# A nanobody against a YafQ family toxin

The surface this nanobody covers is mostly helical, bordered by strand and loop, with hydrophobic side chains lying among charged ones. It belongs to a YafQ family toxin from a type II toxin-antitoxin system of Prevotellaceae. Nothing here was measured: the structures and all effects on binding are computed.

Target sequence: MELKVTTQFKKDLKRYKHHVNLMNSLEIVLCRLQEEGEVAPEYLPHPLRGDYKDCMECHVMDDFLLIWFDKSEPVIKLLRLGSHAELFGKGKKK

Starting nanobody: DVQLVESGGGLVQPGGSLRLSCAASESISNLKSYAWYRQGPGEQRELVAVIILLDITDYADSVKGRFTISRDNAKNMVYLLMSNLRPEDTAVYYCNRLNSGPWGQGTQVTVSS

Numbering runs sequentially along each chain, without an antibody scheme. At the start, the binder's CDR2 covers the target's L3, V5, L13, L26 and L30 and reaches K10, K14 and K17. CDR1 lies by the target's E27, L30, C31 and Q34. CDR3 meets target residues K17, H18 and V20, and its R97 forms a salt bridge with E27.

Each trial edits the parent sequence, the best design so far, and is compared with it. Edited residues are always the binder's, and their contact partners are the target's.

## Trial 1: Y34F, N99G

Y34 has no steady contact, while N99 hydrogen-bonds to the backbone of K17 and touches H18 and V20. Predicted binding is essentially unchanged, and the parent sequence stays. Neither new residue holds a contact, which suggests that the asparagine's interactions are dispensable.

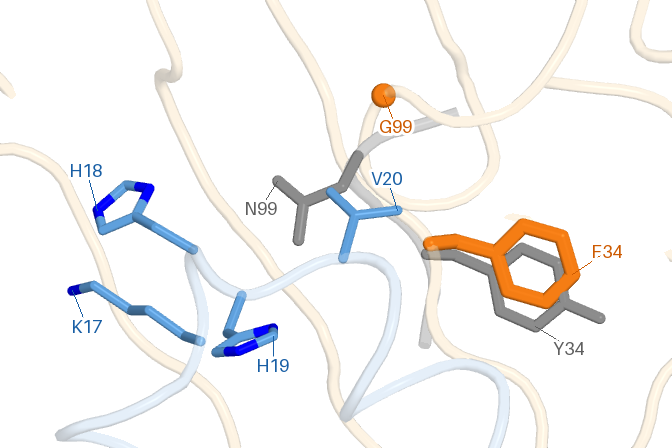
N99G and Y34F near target K17, H18 and V20, with old side chains gray, new ones orange and target residues blue. Here and below, any dashes link polar atoms that lie close in one sampled model; some don't hold up in repeat predictions, and the text doesn't count them.

## Trial 2: L31V, I52L, N99T, S100G

L31 rests against L30, C31 and Q34, and I52 against L13, K14 and K17. N99 bonds to K17, and S100 has no steady partner. Predicted binding is stronger, and all four edits enter the parent sequence.

V31 keeps L30 and C31, while the binder's N30 gains a hydrogen bond to Q34. L52 keeps L13 and K14, T99 moves to M23 and N24, and G100 stays free. A closer fit to the helices may help, but no edit can be credited alone.

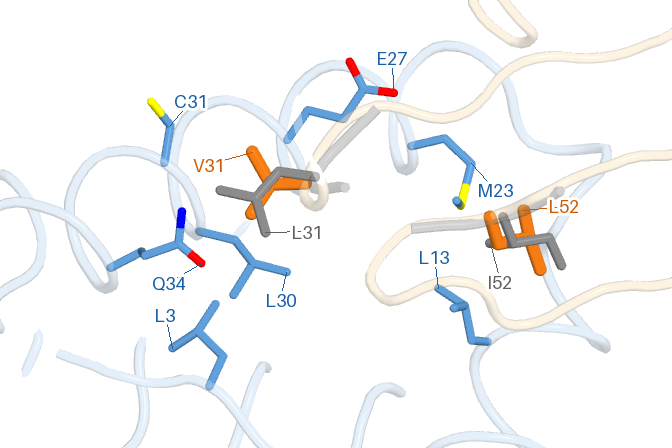
L31V and I52L with target L13, M23, L30, C31 and Q34.

## Trial 3: S33F, I56V

S33 makes a backbone hydrogen bond to E27, and I56 touches V5, K10 and K14. The variant scores above the parent sequence and replaces it.

F33 preserves the bond and adds contacts with M23, L26 and E27, while V56 trades V5 for L13. Burying more hydrophobic surface plausibly outweighs the losses, which include the binder's N30 bond to Q34.

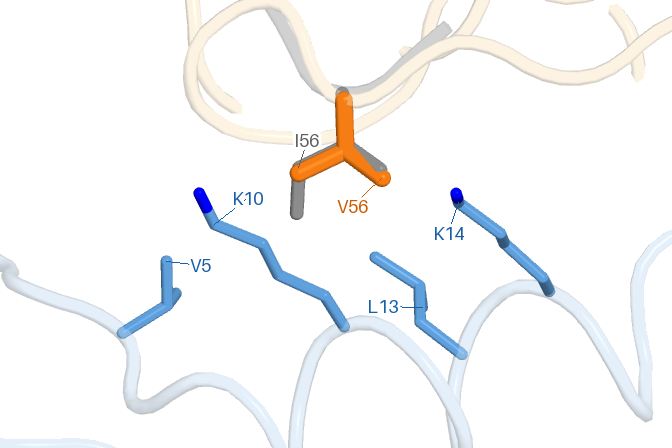
I56V with target V5, K10, L13 and K14.

## Trial 4: F33T, L53P, T99F

F33 lies against M23, L26 and E27, L53 against L30, and T99 against M23, N24 and E27. The variant scores level with the parent sequence, which is kept.

T33 only grazes M23, but P53 covers M23 and L30, and F99 reaches H18, V20 and M23. These contacts may offset the loss of the ring at position 33.

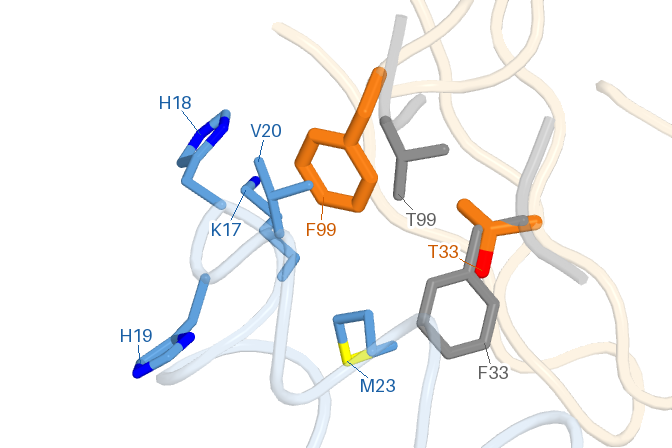
T99F and F33T near target H18, V20 and M23, with the old binder laid onto the new pose.

## Trial 5: N30I, F33S

N30 currently has no steady partner, and F33 contacts M23, L26 and E27. The pair is predicted to destabilize the complex and is dropped.

I30 just brushes Q34, and S33 retains only the backbone bond. The ring may be missed while position 53 is leucine, or isoleucine may suit position 30 poorly.

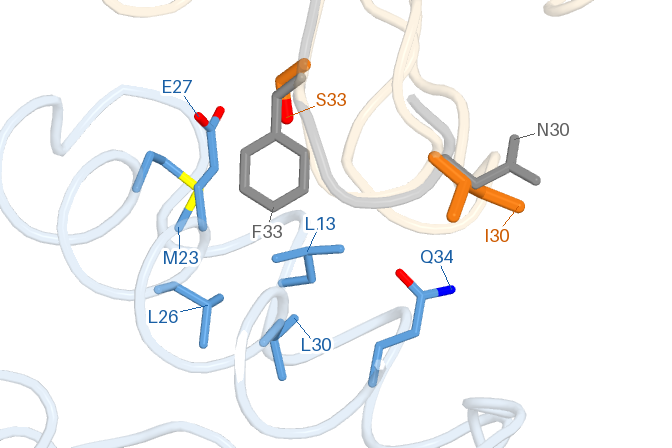
F33S and N30I with target M23, L26, E27 and Q34.

## Trial 6: F33S, Y34F, L53P

F33 again starts against M23, L26 and E27, Y34 has no steady contact, and L53 touches L30. This combination is predicted to stabilize the complex and becomes the parent sequence.

P53 spans L13 and L30, S33 skims M23, and F34 stays off the target. The binder's N30 regains its bond to Q34, and its L52 and L98 pick up K14 and K17. Proline restricts the backbone and may seat CDR2 so that the ring at 33 is unnecessary, though its effect is not isolated.

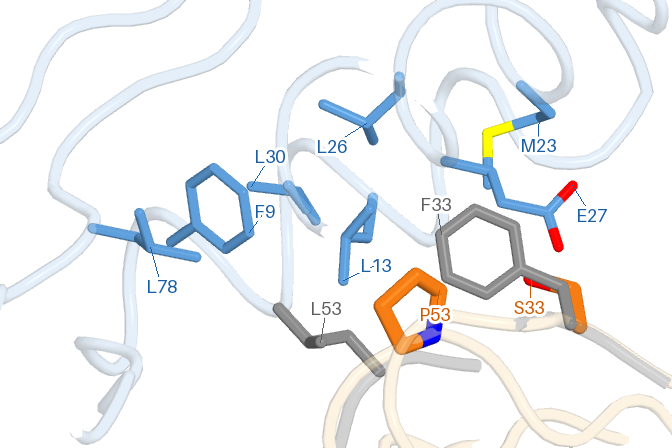
L53P and F33S with target L13, M23, L26, E27 and L30.

## Trial 7: N30H, K32Y, L52W, D58E

N30 bonds to Q34, K32 touches E27, and L52 lies against L13 and K14. D58 touches K14 and forms a salt bridge with K17. Predicted binding is far weaker, so the parent sequence stands.

The pose shifts: H30 grazes L3, Y32 meets C31, and W52 moves to M23. E58 keeps the salt bridge and bonds to H18, but CDR2 loses contacts with L3, K10 and L13. The larger side chains probably unseat the loop.

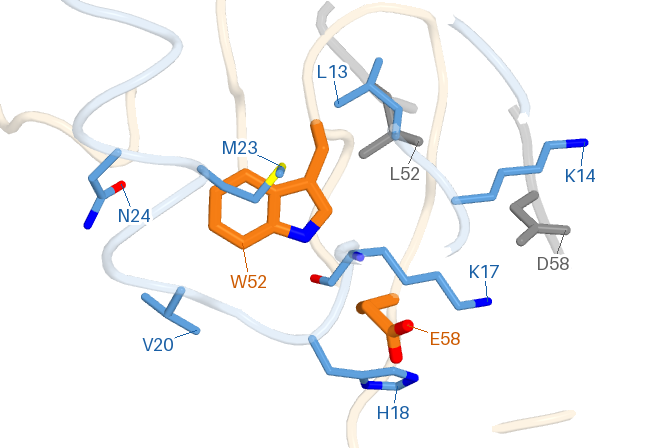
L52W and D58E with target L13, K14, K17, H18 and M23.

## Trial 8: N30L, V31Y, L98V, T99P

N30 bonds to Q34, V31 touches L30 and C31, L98 touches K17, and T99 meets M23 and N24. The variant is expected to be a much weaker binder and is set aside.

Y31 spreads over L3, E27, L30, C31 and Q34, taking over the hydrogen bond as position 30 lets go. V98 hardly reaches K17, and P99 meets V20 and N24. The binder's P53 loses the target's L30, suggesting that the tyrosine crowds it away.

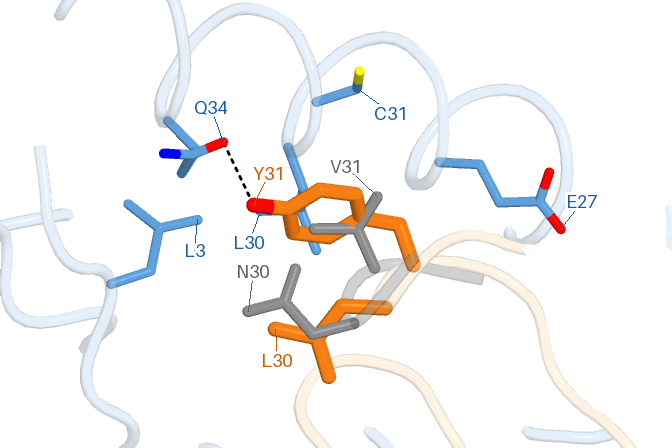
V31Y and N30L with target L3, E27, L30, C31 and Q34.

## Trial 9: V31F, V56Q, L98E, T99H

V31 sits against L30 and C31, V56 against K10, L13 and K14, L98 against K17, and T99 against M23 and N24. The variant scores far below the parent sequence, which remains.

F31 spreads as the tyrosine did, and the binder's P53 again loses the target's L30, supporting the idea of crowding. Q56 gives up K14, E98 makes only glancing contacts, and H99 touches V20.

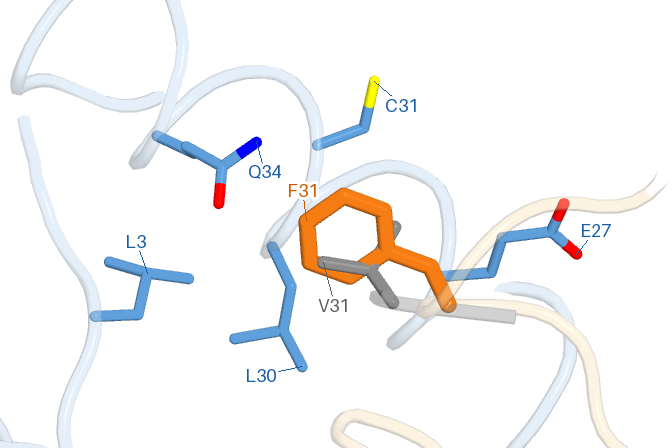
V31F with target L3, E27, L30, C31 and Q34.

## Trial 10: V50T, L52E, T57L

V50 and T57 lightly touch K17 and K14 respectively, and L52 lies against L13 and K14. These edits are predicted to destabilize the complex greatly and are discarded.

T50 has no steady contact, L57 makes a backbone hydrogen bond to K14, and E52 keeps only L13. Despite the nearby lysines, the glutamate forms no salt bridge, so it probably pays to shed water against a leucine.

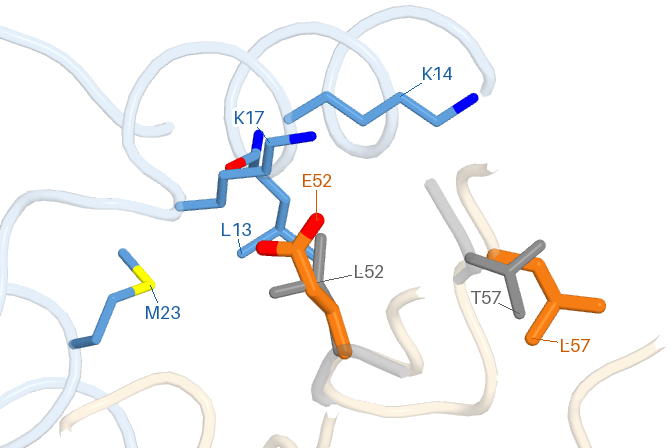
L52E and T57L with target L13, K14, K17 and M23.

## Trial 11: V31F, S33R, P53N, L54Q

V31 touches L30 and C31, and S33 skims M23. P53 covers L13 and L30, and L54 covers L3, K4 and V5. Predicted binding is much weaker, and the parent sequence is retained.

The variant cannot be placed reliably on the target, so its contacts are unknown. Polar amides replacing hydrophobic CDR2 residues, along with added bulk in CDR1, are plausible causes.

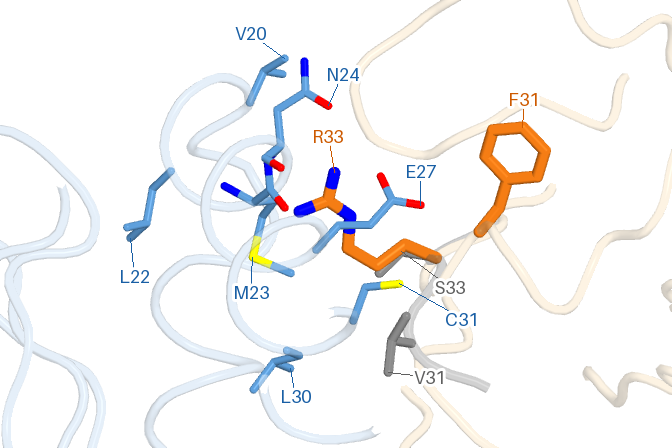
S33R and V31F near target M23, E27, L30 and C31, with the variant laid onto the earlier design's pose.

## Trial 12: V31E, V56G, L98Q

V31 contacts L30 and C31, V56 contacts K10, L13 and K14, and L98 contacts K17. A far weaker binder is expected, and the edits are not kept.

E31 keeps the same partners but brings charge to a nonpolar patch, while G56 holds no contact. These likely costs appear to outweigh Q98's new hydrogen bond to the backbone of K17.

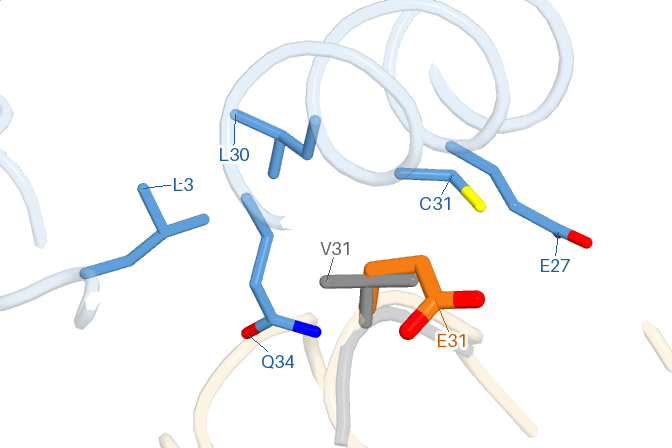
V31E with target L3, E27, L30, C31 and Q34.

## Trial 13: V31D, K32R, T99Q

V31 meets L30 and C31, K32 meets E27, and T99 meets M23 and N24. The variant scores below the parent sequence and is passed over.

R32 stays on E27, and Q99 hydrogen-bonds to N24 and E27. However, D31 keeps only C31, and the binder's N30 loses Q34. Exposed hydrogen bonds compete with water and may not repay the lost packing.

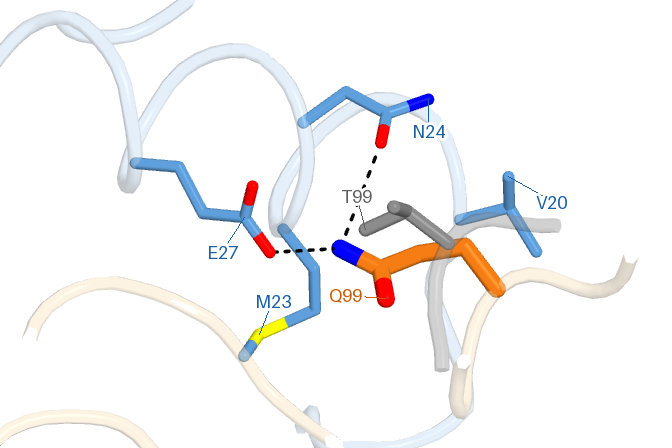
T99Q with target V20, M23, N24 and E27.

## Trial 14: L52G, P53I

L52 and P53 share L13, and also touch K14 and L30 respectively. Predicted binding falls sharply, leaving the parent sequence in place.

I53 reaches L13, L26 and L30, but G52 has no steady contact, and the binder's V56 loses K14. Removing the leucine probably leaves a gap, and both edits may loosen the loop.

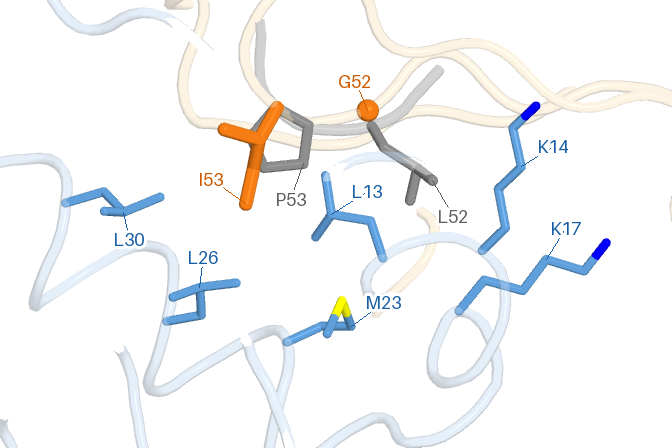
P53I and L52G with target L13, K14, L26 and L30.

## Trial 15: K32R, D58F, L98F

K32 touches E27, D58 touches K14 and pairs with the charge of K17, and L98 leans on K17. The set is predicted to destabilize the complex severely and is dropped.

R32 keeps E27 and both rings contact K17, but the salt bridge is gone, a likely cost. The binder's L52 also loses K14, and its P53 loses L13.

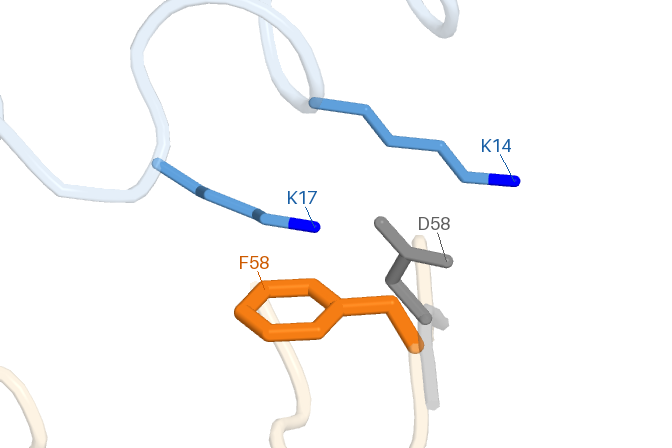
D58F with target K14 and K17.

## Trial 16: V31L, L98R, T99F

V31 rests against L30 and C31, L98 against K17, and T99 against M23 and N24. The variant is expected to be a weaker binder, so the parent sequence continues.

L31 keeps the valine's partners, while R98 and F99 only brush the target. The binder's K32 gains a salt bridge to E27, but its N30 loses Q34. Looser CDR3 packing may be responsible, with the arginine perhaps repelled by K17.

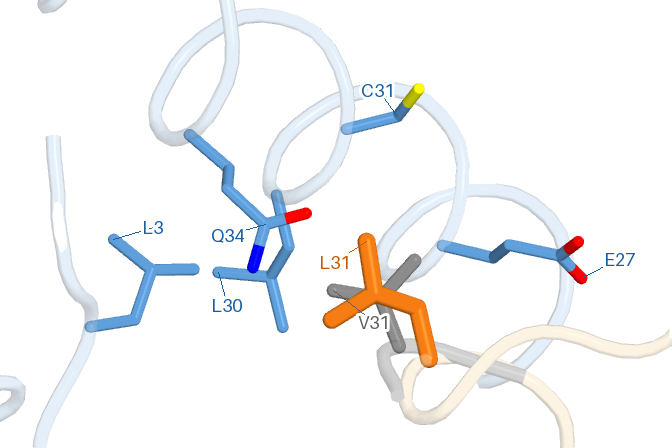
V31L with target L3, E27, L30, C31 and Q34.

## Trial 17: K32V, L98W

K32 touches E27, and L98 touches K17. Predicted binding is about the same, and the parent sequence is unchanged.

V32 still meets E27, while W98 lies against K17 and H18 and hydrogen-bonds to the K17 backbone. Position 32 appears not to need a charge, and 98 seems to have room for a ring, although opposing effects could cancel.

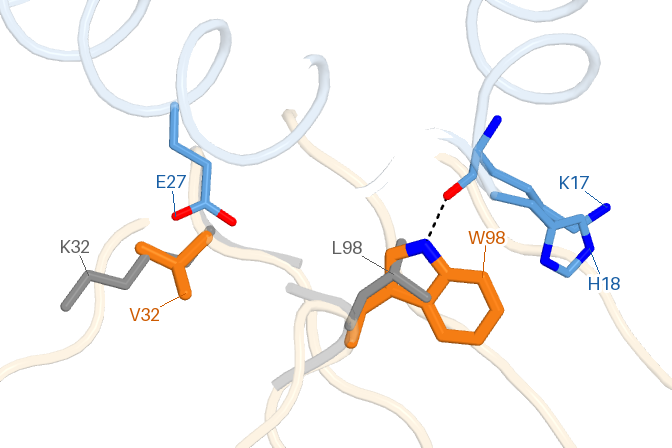
L98W and K32V with target K17, H18 and E27.

## Trial 18: L52F, D58N

L52 contacts L13 and K14, and D58 touches K14 and forms its salt bridge with K17. The pair scores far below the parent sequence and is not adopted.

F52 extends to K17 and M23, but the binder's P53 loses L13. N58 reduces the salt bridge to a hydrogen bond. Crowding, lost charge or both could explain the result.

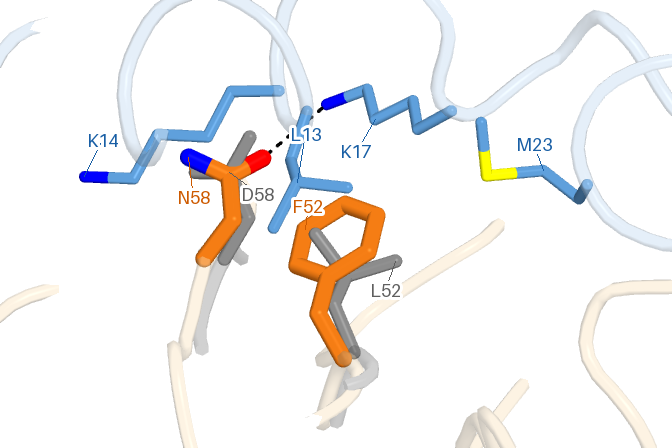
L52F and D58N with target L13, K14, K17 and M23.

## What this target wants

The best design comes from trial 6 and differs from the start by L31V, Y34F, I52L, L53P, I56V, N99T and S100G. Its modelled interface is confident, and its predicted binding is far stronger than that of the starting nanobody.

Final sequence: DVQLVESGGGLVQPGGSLRLSCAASESISNVKSFAWYRQGPGEQRELVAVILPLDVTDYADSVKGRFTISRDNAKNMVYLLMSNLRPEDTAVYYCNRLTGGPWGQGTQVTVSS

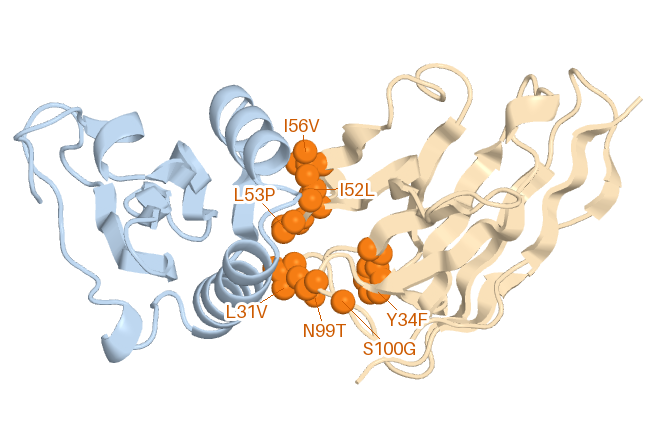
The final complex, with the target pale blue, the binder pale orange and side chains that differ from the start as orange spheres.

The predictions favor a compact hydrophobic CDR2, with binder residues L52, P53, L54 and V56 covering the target's L3, V5, L13 and L30 and the stems of its lysines. A small aliphatic residue at binder position 31 suits the target's L30 and C31.

Around this core, the favored design pairs binder D58 with target K17, binder R97 with target E27, and binder N30 with target Q34, although R97 was never varied. Binder positions 32, 98 and 99 appear more tolerant, with lysine, leucine and threonine serving there.

Because edits came in groups, the cautions are inferences. The predictions disfavor aromatic or acidic residues at binder positions 31 and 52, glycine or polar replacements in the CDR2 core, and removing the charge at 58. They favor keeping CDR2 seated on the target's L13 and L30 over adding contacts through bulk.